The target was an S-protein homolog from the castor bean, Ricinus communis, possibly a single domain of the full protein. Its binding site was a face of β-strands bordered by loops, and the starting design was a helical minibinder of 64 residues. All structures and binding effects described here were predicted by computation, and none was measured.

Target sequence: MFTNINIACLLTLAPLFASMLSSASDQNRSPTINQGMIGPVFSFTRTENISNSSLPVHHPSKLKNQSTTAKGQVTFGVHIINGLRTRVLLSHCKSEDDDDDLGINKISIGNEFSWEFTVSGATVYWCYLAPDSNSHVNIRVFWNNRHFYQNCDKYDCSWIAKDNGVFFRNDRQDIEEFVAAWKPGRLNKGY

Starting binder: MSEFENGEPSDEFQERLAERHLEILRYLRRKRENGEEFDEEDRFLEEFLSEDGIEEYLRRRRRR

Folding the sequences together gives this model.
Amino acid sequence: MFTNINIACLLTLAPLFASMLSSASDQNRSPTINQGMIGPVFSFTRTENISNSSLPVHHPSKLKNQSTTAKGQVTFGVHIINGLRTRVLLSHCKSEDDDDDLGINKISIGNEFSWEFTVSGATVYWCYLAPDSNSHVNIRVFWNNRHFYQNCDKYDCSWIAKDNGVFFRNDRQDIEEFVAAWKPGRLNKGY
Amino acid sequence: MSEFENGEPSDEFQERLAERHLEILRYLRRKRENGEEFDEEDRFLEEFLSEDGIEEYLRRRRRR
């Protein structure tokens, strides 16, 4: 399911949001979020998954897993998967340092939002995730640390939202690791 | 191998996130005030992002 298209369309009416979604679509072109968003071109989703495109045909991610070079620059994809039993998931992911804002995405049950990016020494992404209107969490979903990303499925790191919290797919150990429980409220900072 | 503690994002990151959510809520408010109909995405955003006091929360954080 395309999780971010419609909401992204709405969001791109606001300037900042446009760039977010366009940067993401998931079609396998730009490693950043981009892409077509609002509005479909947006690409967001139509498609292919970011990891890029389709039903959910993510083929792009697979095709790109050979980006690693001796220079240490690689392209990774992060996938935010809605594993909730009965609810849509809201995601709002952003890079920590670059103001790279991927925008708000509505992720239908069983579908995902994903994007690709080239990793540098300071690359960190966070996602605000909400499984309903009264719960949320902020989760770091990528950072440039081999002890972390060696557990991804090669260059694809997947996080699954479930009714009891968010899990990380540890591909090396073939398990889903619990990362965080949902916290009450929509904004948690300031208490 | 090792377990990663996920940590918490910085105060600044969370404040910027809240500001973007507030921009969306202000957009929805203007849309409603202009008599425009909400579609499903508008209702989704309002439901998930609406929180009384976001503006006051942000004002308090900046005054601190």

The binder's second helix lay across target H92, K94, W126 and Y128, while its third met target V88, L90, I104 and K106. Each step edited the best binder so far, called the baseline.

## Step 1: E8→G

Binder E8, in the loop after the first helix, formed a salt bridge with target K183. With E8→G, predicted binding dropped. Glycine only grazed target W126, the pose shifted, and binder N6 lost its hydrogen bond to the target R140 backbone. Losing the charge pair and loosening the loop may both have contributed.

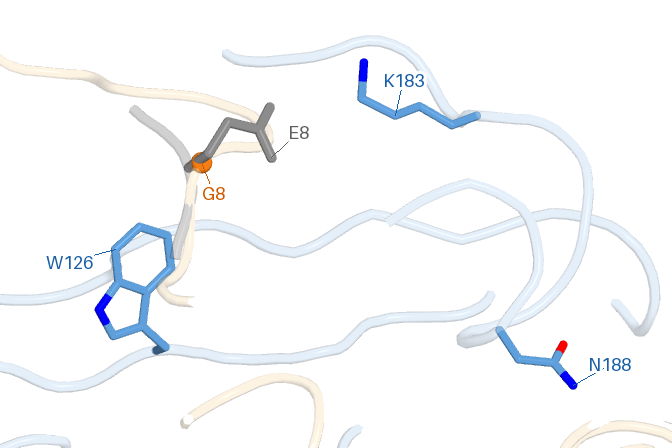
E8→G near target W126, K183 and N188, with the old side chain gray, the new one orange and target residues blue. The close-ups each come from a single predicted structure, whose polar contacts are dashed; the discussion ignores those that don't recur across predictions.

## Step 2: F44→V

Binder F44, in the third helix, packed against target V88, L90 and K106. F44→V was predicted to be detrimental relative to the baseline. Valine kept only K106 as the binder shifted. In this setting, its shorter reach probably left the hydrophobic patch less covered, and a new hydrogen bond from binder E8 to target N188 did not compensate.

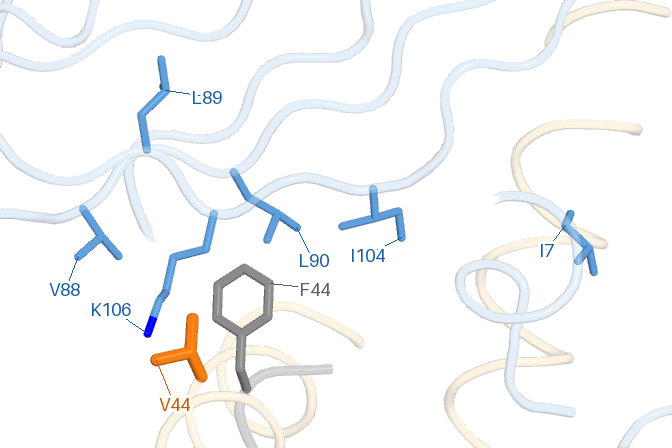
F44→V beside target V88, L90 and K106.

## Step 3: N6→S, D11→E, H21→A

Binder N6 hydrogen-bonded to target R140 and lay against I139 and V179, while D11 had no steady partner. Binder H21, in the second helix, hydrogen-bonded to target H92 and rested on Y128. Together, the edits appeared to compromise modelled binding severely. No reliable pose emerged, and although two hydrogen-bonding side chains had been shortened, neither could be blamed individually.

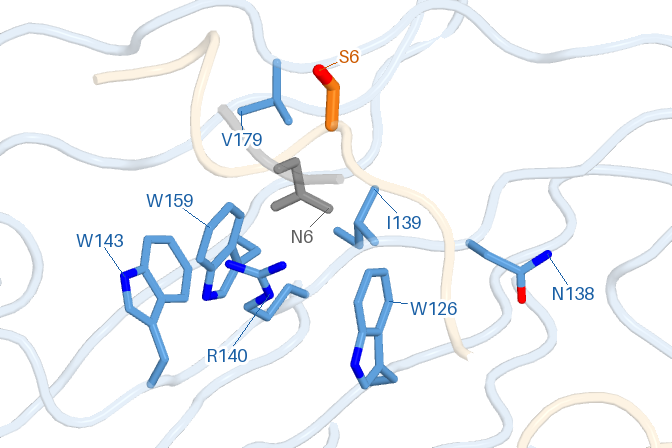
N6→S among target I139, R140 and V179.

## Step 4: H21→N

This step changed only binder H21, the partner of target H92 and Y128. Against the baseline, the variant lost heavily on predicted affinity and could not be placed with confidence. Asparagine can form hydrogen bonds, but it presumably lacked the reach and ring surface that let histidine serve both partners.

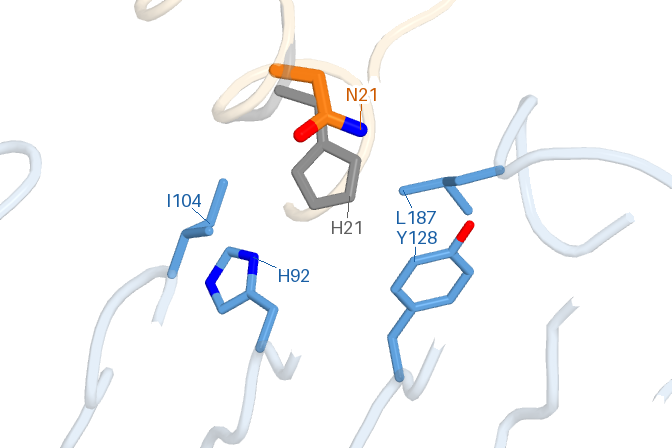
H21→N near target H92 and Y128.

## Step 5: G7→N

Binder G7, a loop residue, brushed target W126 and R140. With asparagine swapped in, the design was expected to bind much like the baseline, which was retained. The new side chain remained peripheral. The shifted binder gained packing on target E96 and Y191 but lost it on I139 and I104, changes that may have offset each other.

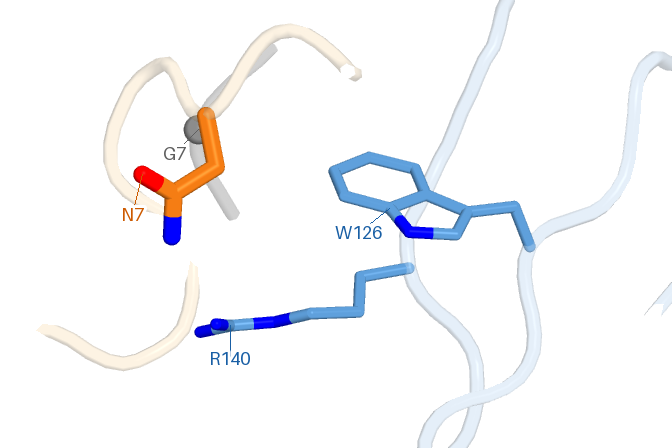
G7→N beside target W126 and R140.

## Step 6: L45→M

Binder L45, in the third helix, packed against target I104. Given L45→M, predicted binding stayed level, and leucine was kept. Methionine made the same contact despite a shift in pose, suggesting that either aliphatic side chain could cover this spot.

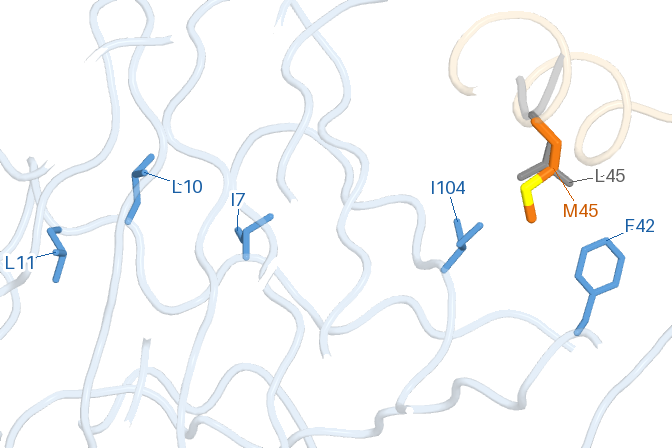
L45→M near target F42 and I104.

## Step 7: F13→H, A18→S, F44→A

Binder F13 sat against target K94 and W126, A18 against target L187, and F44 against target V88, L90 and K106. The combination was predicted to be strongly detrimental. It yielded no trustworthy pose. All three edits reduced hydrophobic character at the interface, a plausible cause, but their effects could not be separated.

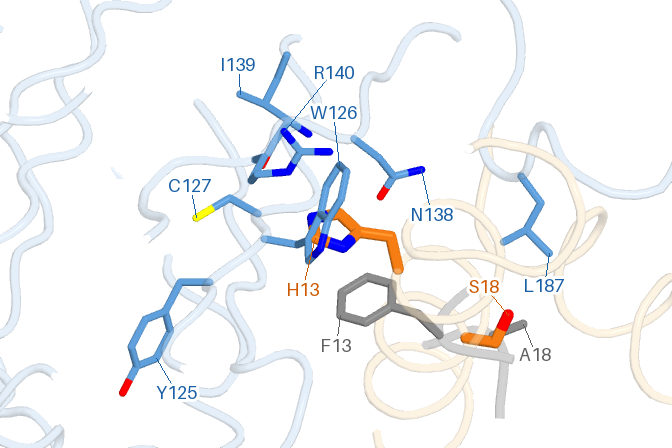
F13→H and A18→S, superposed on the earlier pose, near target W126 and L187.

## Step 8: L49→V

Binder L49, in the loop after the third helix, rested on target L90 and I104. In the predictions, L49→V appeared to compromise binding greatly. Valine reached neither residue and merely skimmed target R186. The pose moved, and binder F4 and N6 lost contacts too, suggesting that leucine's length had helped seat the whole binder.

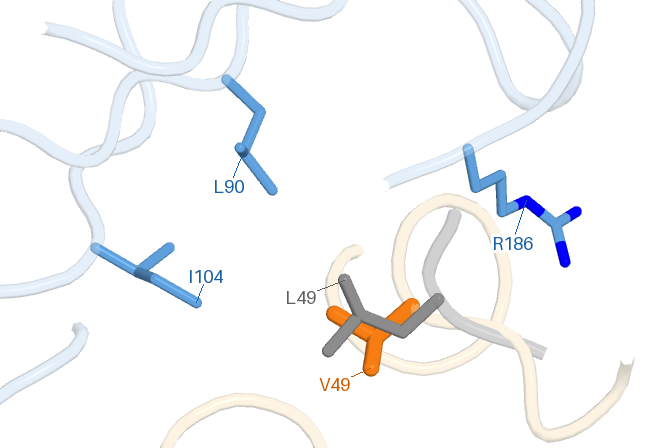
L49→V near target L90, I104 and R186.

## Step 9: E8→H, H21→I, F44→D

These edits replaced the binder's partners for target K183 (E8), for H92 and Y128 (H21), and for the patch around L90 (F44). The variant lost by a wide margin on computed affinity, with no dependable pose. A carboxylate facing hydrophobic residues was probably costly, though the edits also removed the side chains behind a salt bridge and a hydrogen bond.

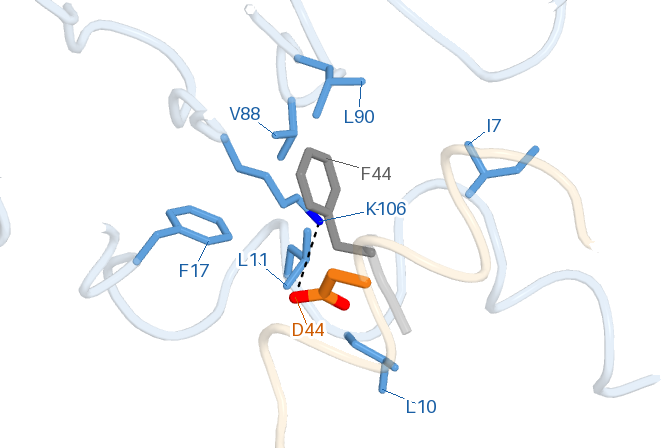
F44→D beside target V88, L90 and K106.

## Step 10: R20→Y

Binder R20, in the second helix, lay against target H92 and formed a salt bridge with D101. Swapping in tyrosine gave a stronger predicted binder, which became the baseline. The ring packed against target F42, H92, D101, G103 and I104. Its broad face apparently suited this partly hydrophobic surface well enough to outweigh the lost charge pair.

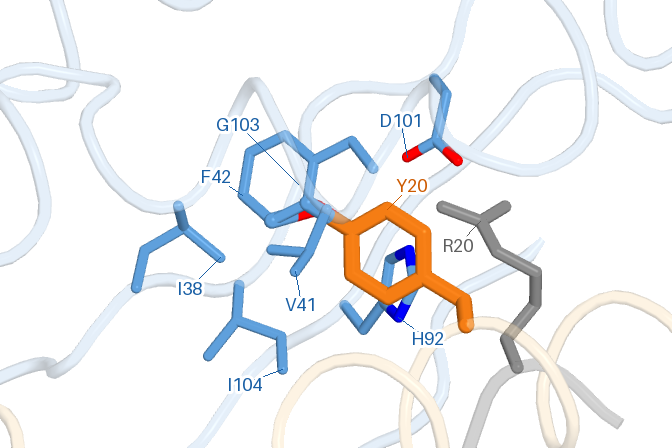
R20→Y among target F42, H92, D101, G103 and I104.

## Step 11: E40→D

In the new baseline, binder E40 of the third helix formed a salt bridge with target K106. With E40→D, modelled binding held level, and the edit was not adopted. The pose shifted and the shorter aspartate had no steady contact, so the bridge probably contributed little.

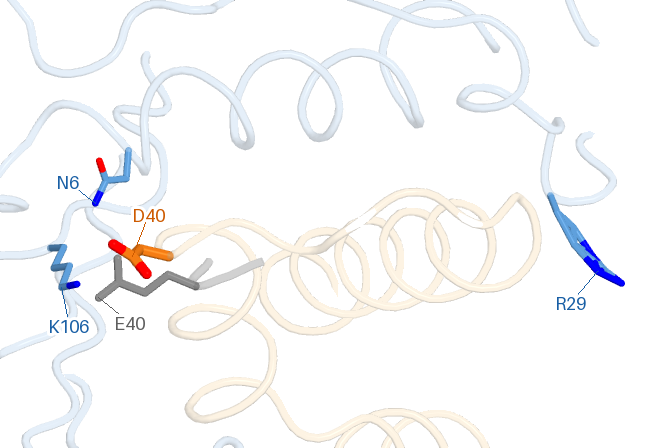
E40→D near target K106.

## Step 12: F44→Q

Glutamine replaced binder F44, which covered target V88, L90 and K106. The edit was predicted to be highly detrimental, and no convincing pose was found. A polar amide was presumably a poor match for the hydrocarbon surface of this patch.

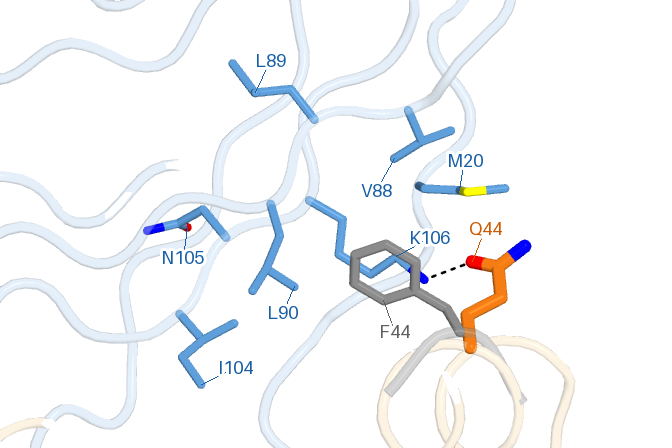
F44→Q beside target V88, L90 and K106.

## Step 13: F4→G, E40→D, F48→Y

Binder F4, in the first helix, touched target W143, and E40 paired with target K106. Binder F48, in the third helix, packed against target V88, L90, A130, P131 and D132. The edits appeared to boost predicted binding, and all three were carried forward.

In the shifted pose, G4 had no steady partner and D40 scarcely reached K106. Y48 kept the ring's packing and added a hydrogen bond to the target V88 backbone. That bond was an attractive explanation, especially as E40→D alone had been neutral, but F48→Y was never separated from F4→G.

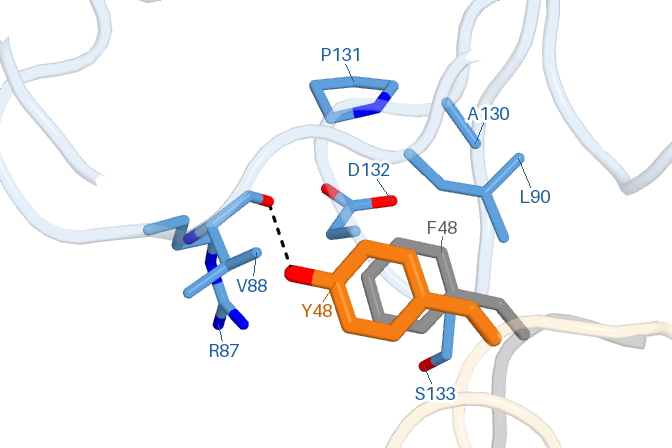
F48→Y among target V88, L90, A130, P131 and D132, with the old binder superposed on the new pose.

## Step 14: E33→V, E41→W, L45→Y

Binder E33 had no steady target contact, E41 grazed target K106, and L45 rested on target I104. Against the baseline, the variant lost heavily on predicted affinity, and its pose was uncertain. Two bulky rings on the third helix may have crowded the interface, although neither was tested alone.

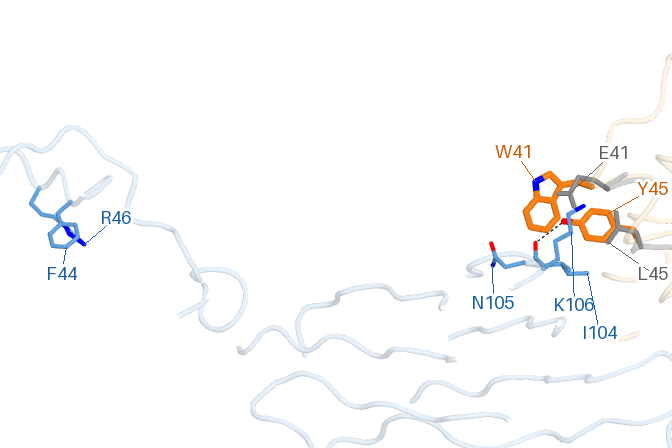
E41→W and L45→Y near target I104 and K106.

## Step 15: H21→M, E56→D, R59→V

Binder H21 engaged target H92 and Y128, whereas E56 and R59, in the fourth helix, made no steady contacts. With these edits, the design was expected to be a weaker binder. The pose shifted, and methionine packed against target Y128 and L187 without the hydrogen bond to H92. That loss was the likeliest cause, in keeping with step 4, though the other edits could have acted indirectly.

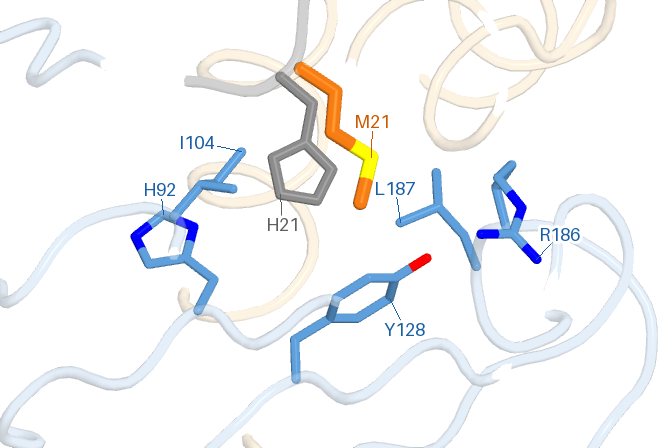
H21→M near target H92, Y128 and L187.

## Step 16: L49→A

Alanine replaced binder L49, the loop residue lying on target L90 and I104. Predicted binding dropped sharply, and no reliable pose remained. As with valine, the side chain was probably too short to span the two hydrophobic residues.

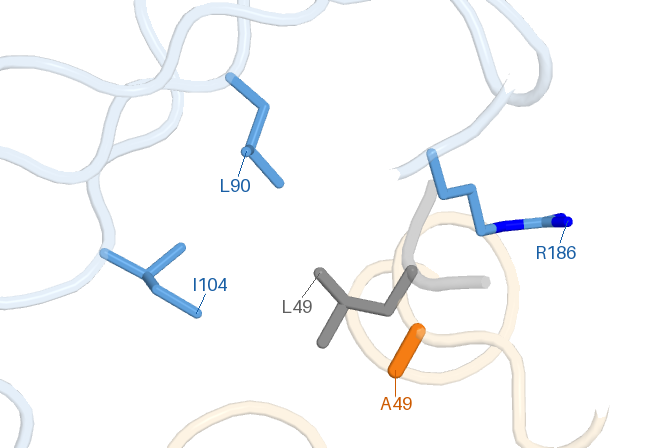
L49→A near target L90, I104 and R186.

## Step 17: L17→M, E41→N, F44→V

Binder L17, in the second helix, packed against target H92 and Y128. Binder E41 lightly touched target K106, and F44 covered target V88, L90 and K106. The combination was predicted to be beneficial and became the baseline.

M17 extended its packing to target K94, N41 met target I38 and hydrogen-bonded to K106, and V44 rested on target L90. The binder shifted, gaining contacts with target S95 and E96 while losing the K183 salt bridge. F44→V alone had been unfavorable in step 2, so its effect may have depended on its neighbors and the pose. No single edit could be credited.

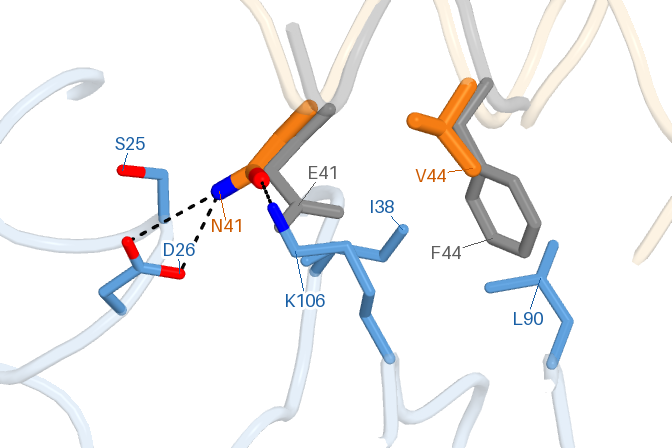
F44→V and E41→N near target I38, L90 and K106, with the old binder superposed on the new pose.

## The final design and the target's preferences

The best design came from step 17 and carried F4→G, L17→M, R20→Y, E40→D, E41→N, F44→V and F48→Y. It was predicted to bind far better than the starting design, with a confidently modelled interface.

Final binder: MSEGENGEPSDEFQERMAEYHLEILRYLRRKRENGEEFDDNDRVLEEYLSEDGIEEYLRRRRRR

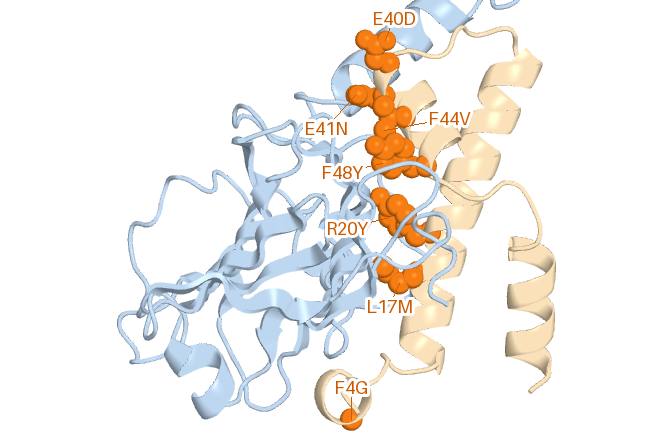
The final complex, with the target pale blue, the binder pale orange and side chains that differ from the start as orange spheres.

On the binder's second helix, the predictions favored tyrosine at position 20, spread across target F42, H92 and I104, and histidine at 21, hydrogen-bonded to target H92. Binder F13 and M17 covered the region around target K94 and Y128, though neither was tested alone.

Around the third helix, the predictions favored leucine at binder position 49, leucine or methionine at 45, and a hydrophobic residue at 44, with valine succeeding only alongside other edits. The best design also placed Y48 and N41 where they could hydrogen-bond to the target V88 backbone and to K106, respectively.

The predictions argued against shortening binder L49, replacing H21 or putting a polar group at 44 and, more tentatively, against bulky rings at 41 and 45 together. Salt bridges were less consistently important, as the starting pairs with target D101 and K183 were both absent from the best design. Overall, the models favored hydrophobic and aromatic coverage of the target's strands, supported by well-placed hydrogen bonds.